The nanobody covered a patch on a YhcH/YjgK/YiaL family protein from Gammaproteobacteria, formed by a short helix, nearby loops and a pair of strands. Every structure and outcome here was computed, and none came from an experiment.

Target: MIAGNLDTLKLATLPDALWAILSAPGMSLAELNALPEGRYQPEGAEWFYNIGTVNTAPRATRHTEFHSNYLDIQLILEGEEIIGYGLNDVHGQPATERKPDLYILDNPEVPHQIHLRAGDFVTFYPGEAHQALCAINDNPAPVKKAVFKIPVTLL

Starting nanobody: QVQLVESGGGSVQAGGSLRLSCAASGRDFDKYNFAWFRQAPGKERENVAVILGRDGSTYYAESVKGRFTISRDNAKNTVYLQMNSLKPEDTAVYYCAANPPKQSGIDDPEFVPYWGQGTQVTVSS

Predicted structure:
């Protein structure tokens, strides 16, 4: 798990593959916000990102997930989100695969949280549990996000 | 496995009240989380209210806060939605939903495993 902000990207000390993605032309907060919502995949890239607006919900109602084959970069474009997370690898804990490469933990233990605002991002490596879309003060609100999916084979 | 059956839907004038019931069958009713969702024509299913099994905590969509109350009766294995001060925009099919407490995600219809068949609520001007 790495957290940072696009305006101070060097402070995050990203691995080269992730640095190359977030420092590329077109990846500023303003440029990403100008794009229509949808899926984007640069020509020849094995990674992609989705830009969309979703509603946050009370943390106690949110599921906790992890991935095995993809790294997530979750970047806030507009609005706010709390993400609950844990620092342990959760592979092998009881879980249900609800979609390809999306596992829902049966009994999640996510003792930490991070409050993200526009320009803030967080990475979740395969096996890192995260409880996304948690509302500020349990008050649902829209949040616009860019979610990057990077195959673990690129790291 | 849980089976859910809604009842209590119908037509009412704006400002009126209705009480929806959701009868649940299966084991461990008291441990399950329950929610009411609604779906208006041409719209996506949206969460209206949640009641958690673990501590009975309740949560509401902003559009219904102060007007709707979710509750449960463990002796009758039944969840209720008391809907007061109804508005035409509350017109929808209302669904009862449930998940086990350990899975979480009761707010998101994509990750909810158990649904009732729905009951129509129509609020006229």
């Amino acid at each position: 798990m790495i957290a940072g902000n696009l305006d101070t990207l060097k402070l995050a000390t990203l691995p080269d593959a992730l640095w190359a993605i977030l420092s590329a032309p077109g990846m500023s907060l303003a440029e990403l916000n100008a794009l229509p919502e949808g899926r984007y995949q640069p020509e020849g890239a094995e990674w992609f990102y989705n830009i969309g607006t979703v509603n946050t919900a009370p943390r106690a109602t949110r599921h906790t997930e992890f991935h095995s084959n993809y790294l997530d970069i979750q970047l806030i474009l507009e609005g706010e989100e709390i993400i609950g997370y844990g620092l342990n690898d959760v592979h092998g804990q009881p879980a249900t695969e609800r979609k390809p490469d999306l596992y829902i933990l049966d009994n999640p233990e996510v003792p930490h949280q991070i409050h993200l605002r526009a320009g803030d991002f967080v990475t979740f490596y395969p096996g890192e549990a995260h409880q996304a879309l948690c509302a500020i003060n349990d008050n649902p609100a829209p949040v616009k996000k860019a979610v990057f999916k990077i195959p673990v084979t690129l790291l | 496995q849980v089976q859910l059956v809604e009842s209590g839907g119908g037509s009412v004038q704006a400002g009126g009240s209705l009480r929806l019931s959701c009868a649940a069958s299966g084991r461990d009713f008291d441990k399950y989380n329950f929610a009411w969702f609604r779906q208006a024509p041409g719209k996506e299913r949206e969460n209206v209210a949640v009641i958690l099994g673990r501590d009975g905590s309740t949560y509401y969509a902003e559009s219904v806060k102060g007007r709707f109350t979710i509750s449960r009766d463990n002796a009758k294995n039944t969840v209720y939605l008391q809907m007061n001060s109804l508005k035409p925009e509350d017109t929808a099919v209302y669904y009862c939903a449930a998940n086990p407490p350990k899975q979480s995600g009761i707010d998101d219809p994509e990750f909810v495993p158990y649904w009732g068949q729905g009951t129509q609520v129509t609020v006229s001007s």

Numbering runs sequentially along each chain, not by an antibody scheme. At the start, CDR2 rested against the target helix at A60 and T61, while CDR3 reached from there to target R98, K99, L102 and I104. Each step was compared with the parent, meaning the best design up to that point.

## Step 1: L52Y/E110Q

Binder L52 only grazed target A60, whereas binder E110 formed a salt bridge with target K99 and a backbone hydrogen bond to R98. With L52Y/E110Q, the design was expected to be a much weaker binder and was dropped. No reliable pose emerged, so the lost charge and the added bulk both remained possible causes.

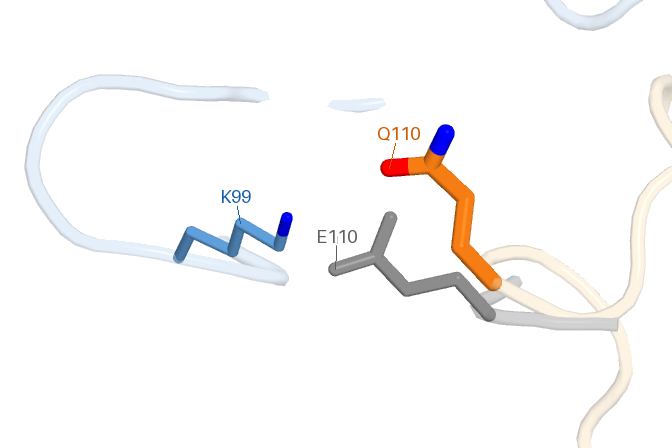
E110Q near target K99, overlaid on the parent's pose, with the old side chain gray, the new one orange and the target blue. Only one of the repeated predictions is pictured each time, with dashes for its possible hydrogen bonds; the text counts only contacts that most of the models share.

## Step 2: S104G

S104G removed a CDR3 side chain that lay against target H63. The substitution was predicted to be helpful and was kept. Glycine only brushed target T61, R62 and H63, but binder L52 now packed on target A60, so the loop may have settled differently.

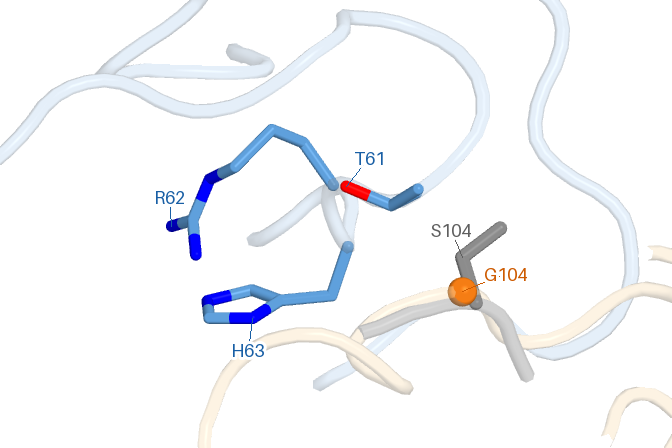
S104G beside target T61, R62 and H63.

## Step 3: D28G/P113D

Neither binder D28 in CDR1 nor P113 in CDR3 had a steady contact. The D28G/P113D variant was expected to be a stronger binder and became the parent. Binder D113 formed a salt bridge with target R98, and binder K102 and Q103 gained contacts with target N107 and D106, respectively. An acid near R98 plausibly helped, although G28, still out of contact, was not tested separately.

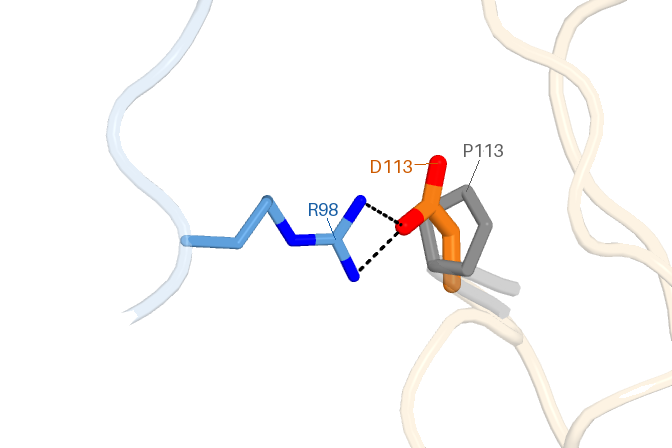
P113D with target R98.

## Step 4: D108R

Binder D108 sat at the edge of the interface, scarcely touching target R62 and H63. Reversing its charge with D108R was predicted to be very harmful, and the parent stayed. The arginine hydrogen-bonded to the backbone of target N55 but came close to the positive R62. Binder K102 and Q103 also lost contacts with target N107 and D106, suggesting that repulsion had displaced CDR3.

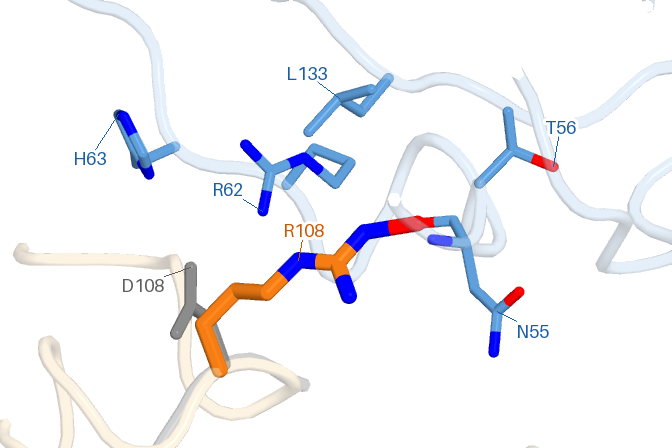
D108R among target N55, R62 and H63.

## Step 5: Y59D

Y59D replaced the CDR2 tyrosine that packed on target P58, A60 and T61. The result was expected to be a far weaker binder and was discarded. It had no dependable pose, but a small, charged aspartate was probably a poor replacement for a ring covering this largely nonpolar spot.

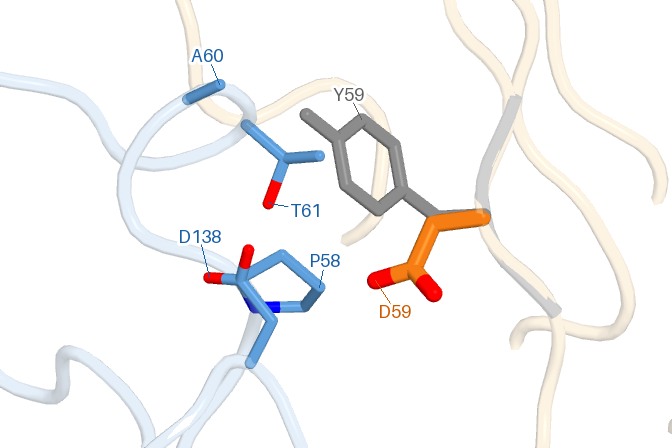
Y59D overlaid on the parent's pose, with target P58, A60, T61 and D138.

## Step 6: Q103D

Binder Q103 hydrogen-bonded to target T96 and D106 and packed on I104 and D106. Q103D was predicted to be severely harmful, so glutamine stayed. The aspartate made only glancing contacts, and the backbone bonds from binder K102 to target N107 and binder I106 to target T61 disappeared. It was probably too short, and its charge unsuited to target D106.

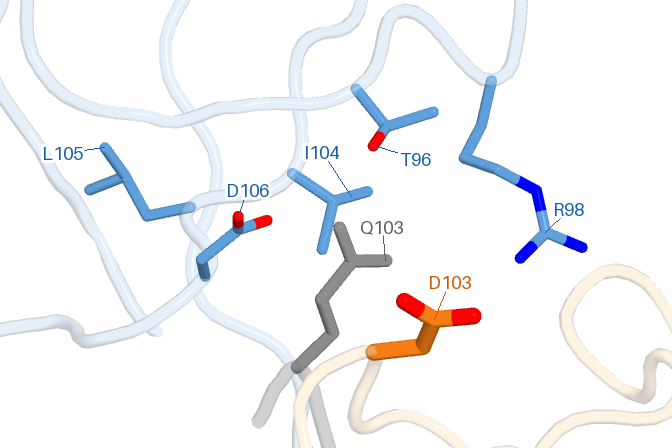
Q103D near target T96, R98, I104 and D106.

## Step 7: G105A

G105A added a methyl group where the binder's backbone hydrogen-bonded to that of target T61. This variant was expected to be a weaker binder and was set aside. Alanine packed on target R62 and H63 and bonded to H63 instead, while binder V50 and L52 came off the helix. Even a small side chain seemed to shift the loop.

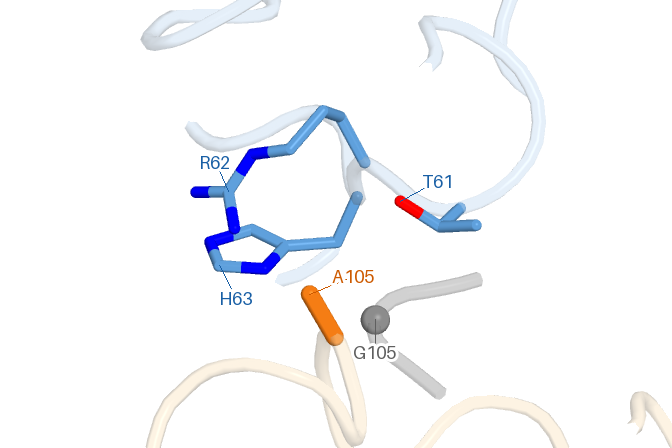
G105A against target T61, R62 and H63.

## Step 8: N99T/Q103R

N99T/Q103R changed binder N99, which had no steady contact, and Q103, the partner of target T96, I104 and D106. The pair was predicted to be helpful and was carried forward. Binder R103 retained the packing on target I104 and formed a salt bridge with D106, which may have outweighed its closeness to the positive target R98 and some contacts lost elsewhere. Binder T99 made no lasting contact, but an indirect contribution could not be excluded.

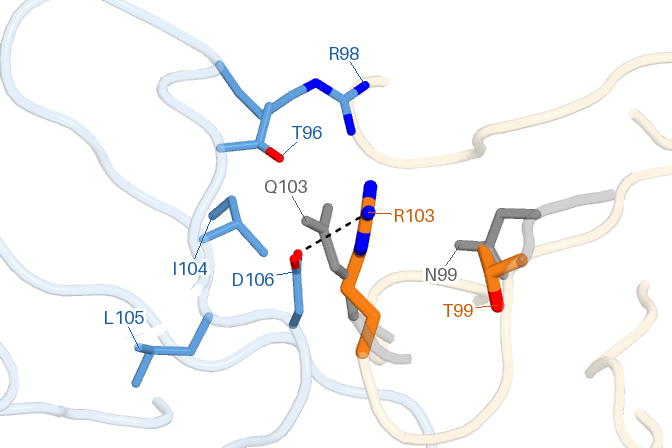
Q103R and N99T, with target T96, R98, I104 and D106.

## Step 9: Y59L/R103Q/I106D/D107E

These substitutions all fell on contact residues. Binder Y59 covered target P58, T61 and D138, and R103 paired with target D106. Binder I106 held target T61 through backbone and packing, and binder D107 packed on target A57 and T61 and paired with R62. Together, the changes were predicted to be very harmful and were rejected. Without a credible pose, no single one could be blamed.

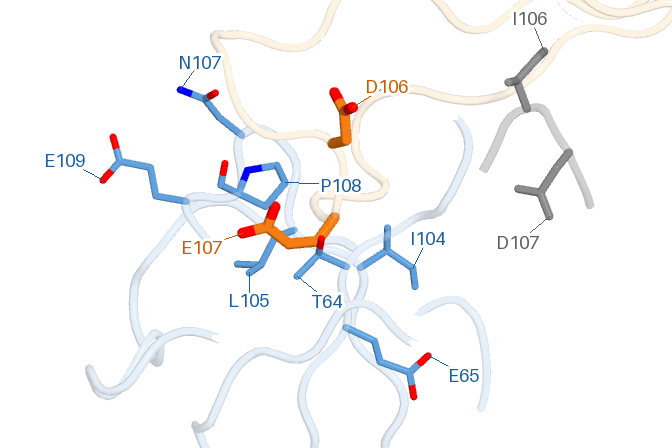
D107E and I106D overlaid on the parent's pose, with target residues including T64, E65, I104 and N107.

## Step 10: K102R

Binder K102 barely reached target D106, N107 and P108. K102R was predicted to be harmless but no improvement, and lysine stayed. Arginine packed on target N107 and hydrogen-bonded to it, so added contacts at this rim apparently counted for little.

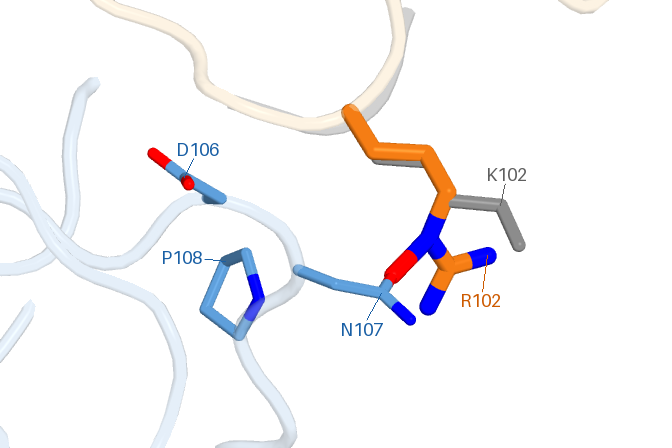
K102R beside target D106, N107 and P108.

## Step 11: D30S/S57K/P101A/G104N

Binder D30 and S57 had no steady contacts, P101 grazed target D106, and G104 skimmed target T61, R62 and H63. The combined variant was expected to be a stronger binder and took over as parent. Binder K57 formed a salt bridge with target D138, and N104 hydrogen-bonded to the backbone of target A60 while packing on T61 and R62. Binder R103 added a backbone bond to target D106, whereas S30 and A101 made no steady contact. The new polar pairings offered a likely explanation, though no substitution was isolated.

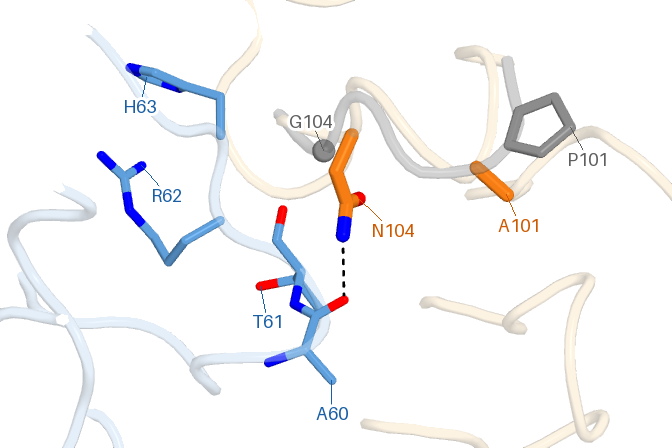
G104N and P101A, with target A60, T61, R62 and H63.

## Step 12: Y59W/N104W

Y59W/N104W put tryptophans in place of binder Y59, which packed on target P58, A60, T61 and D138, and N104, which bonded to target A60. A much weaker binder was expected, and the parent was retained. No convincing pose was found. Crowding around the helix was plausible, from either ring or both.

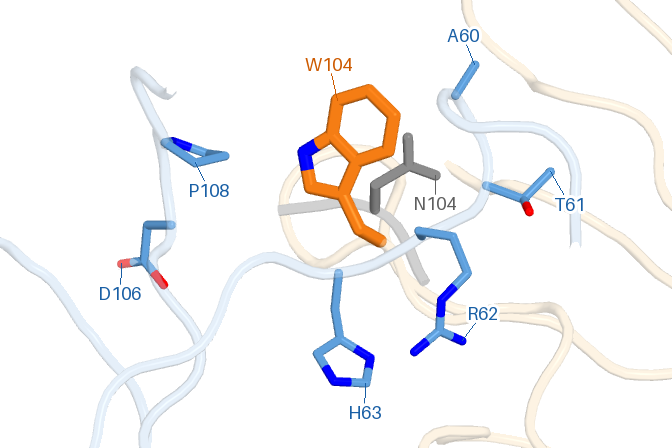
N104W with target A60, T61, R62 and H63.

## Step 13: R103N/N104S

Binder R103 gripped target I104 and D106, and N104 lay on target T61 and R62 while bonding to A60. Shortening both was predicted to be highly harmful, and the variant was dropped. Binder N103 still hydrogen-bonded to target D106, as S104 did to A60, but both lost their packing, and the R103 salt bridge was gone. Binder K102 paired with target D106 instead, evidently without compensating, and K57 lost target D138.

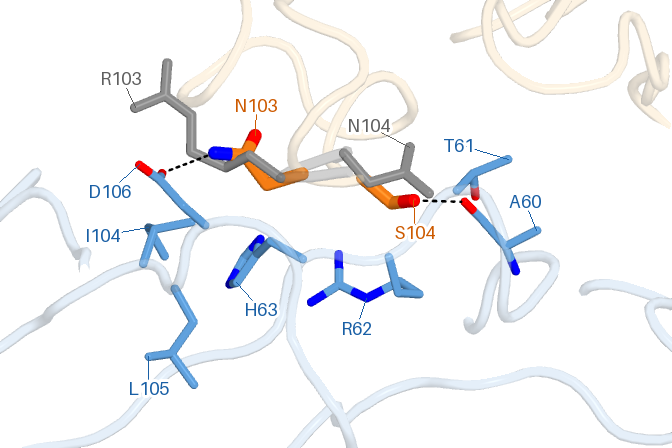
R103N and N104S with target residues including A60, T61, I104 and D106.

## Step 14: G105T/D107Y

Binder G105 shared a backbone bond with target T61, and D107 paired with target R62 while packing on A57 and T61. G105T/D107Y was expected to give a far weaker binder and went no further. The tyrosine kept the packing but not the salt bridge. The threonine lay on target H63 and I104 without the T61 bond, echoing the shift seen with alanine, and CDR2 lost contacts too. Either substitution could have done the damage.

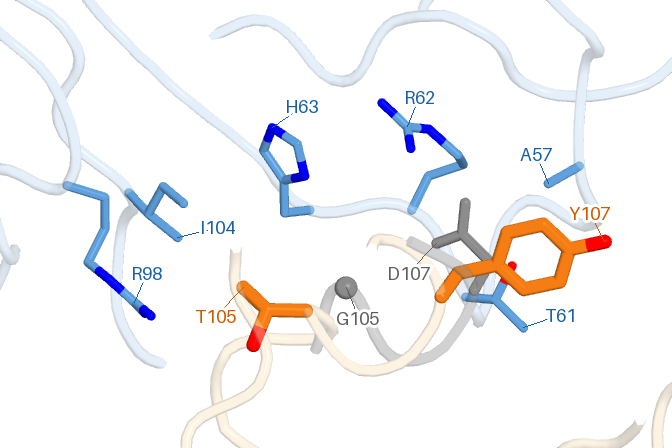
D107Y and G105T with target A57, T61, R62, H63 and I104.

## Step 15: K57R/I106S

Binder K57 paired with target D138, and binder I106 both packed on target T61 and bonded to its backbone. K57R/I106S was predicted to be harmful, leaving the parent in place. Serine preserved the backbone bond but not the packing, and arginine merely brushed target A60. These losses probably outweighed a new salt bridge between binder D108 and target R62.

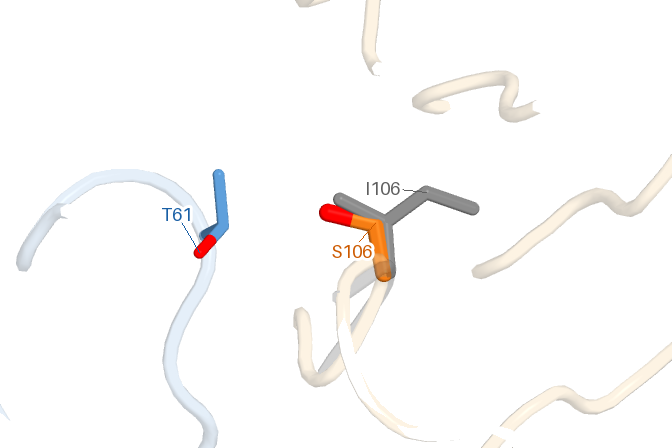
I106S beside target T61.

## Step 16: D113E

D113E lengthened the binder acid that paired with target R98. It was predicted to be harmless, with no gain, so aspartate stayed. Glutamate hardly touched R98, suggesting that the direct salt bridge was dispensable, although a nearby negative charge might still have mattered.

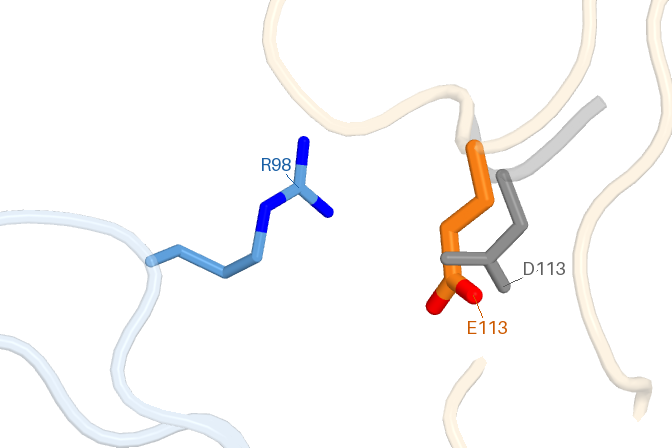
D113E with target R98.

## Step 17: K102H/D107Y

Binder K102 packed on target N107, while binder D107 lay on target A57 and T61 and paired with R62. The K102H/D107Y design was expected to be a much weaker binder and was not kept. Histidine bonded to target D106 and N107, but tyrosine retained only the A57 packing, and binder R103 lost its backbone bond to target D106. Losing the R62 salt bridge was a likely cause, shared with step 14, though D107Y was never tried alone.

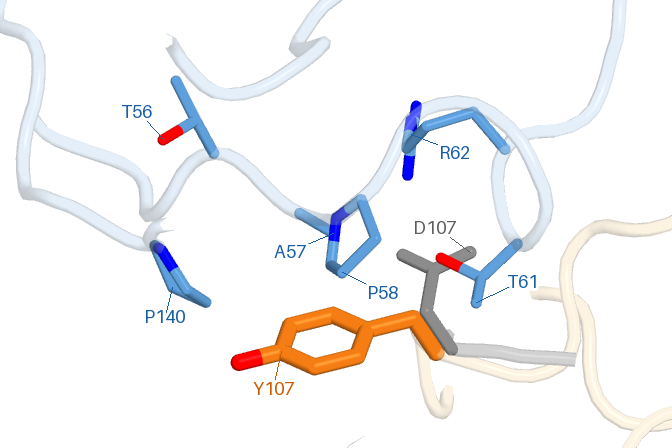
D107Y among target A57, P58, T61 and R62.

## The overall design and the target's preferences

The best design came from step 11 and carried D28G/D30S/S57K/N99T/P101A/Q103R/S104N/P113D. It had a confidently modelled interface and was expected to be a much stronger binder than the start.

Final nanobody: QVQLVESGGGSVQAGGSLRLSCAASGRGFSKYNFAWFRQAPGKERENVAVILGRDGKTYYAESVKGRFTISRDNAKNTVYLQMNSLKPEDTAVYYCAATPAKRNGIDDPEFVDYWGQGTQVTVSS

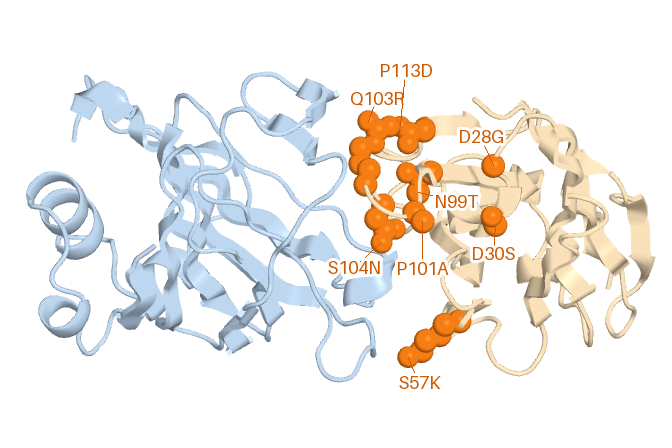
The whole final complex, with the target pale blue, the binder pale orange and the side chains that differ from the start as orange spheres.

The predictions favored a close fit around target T61, with binder V50, Y59 and I106 packing on it and the backbones of G105 and I106 bonding to it. The clearest preferences, from single substitutions, were tyrosine over aspartate at binder 59 and glycine over alanine at 105. Glycine or asparagine suited binder 104. Binder F111 covered target H63, R98, L102 and I104, but was never varied.

Around this core, the favored designs matched charges: binder K57 with target D138, binder R103 with target D106, binder D107 with target R62, and binder E110 with target K99. That evidence came mostly from combined substitutions. Binder 102 accepted lysine or arginine, and 113 either acid. The predictions argued against aspartate at binder 59 or 103, a side chain at 105, and arginine at 108 beside target R62, and less conclusively against tryptophans around the helix or tyrosine in place of binder D107.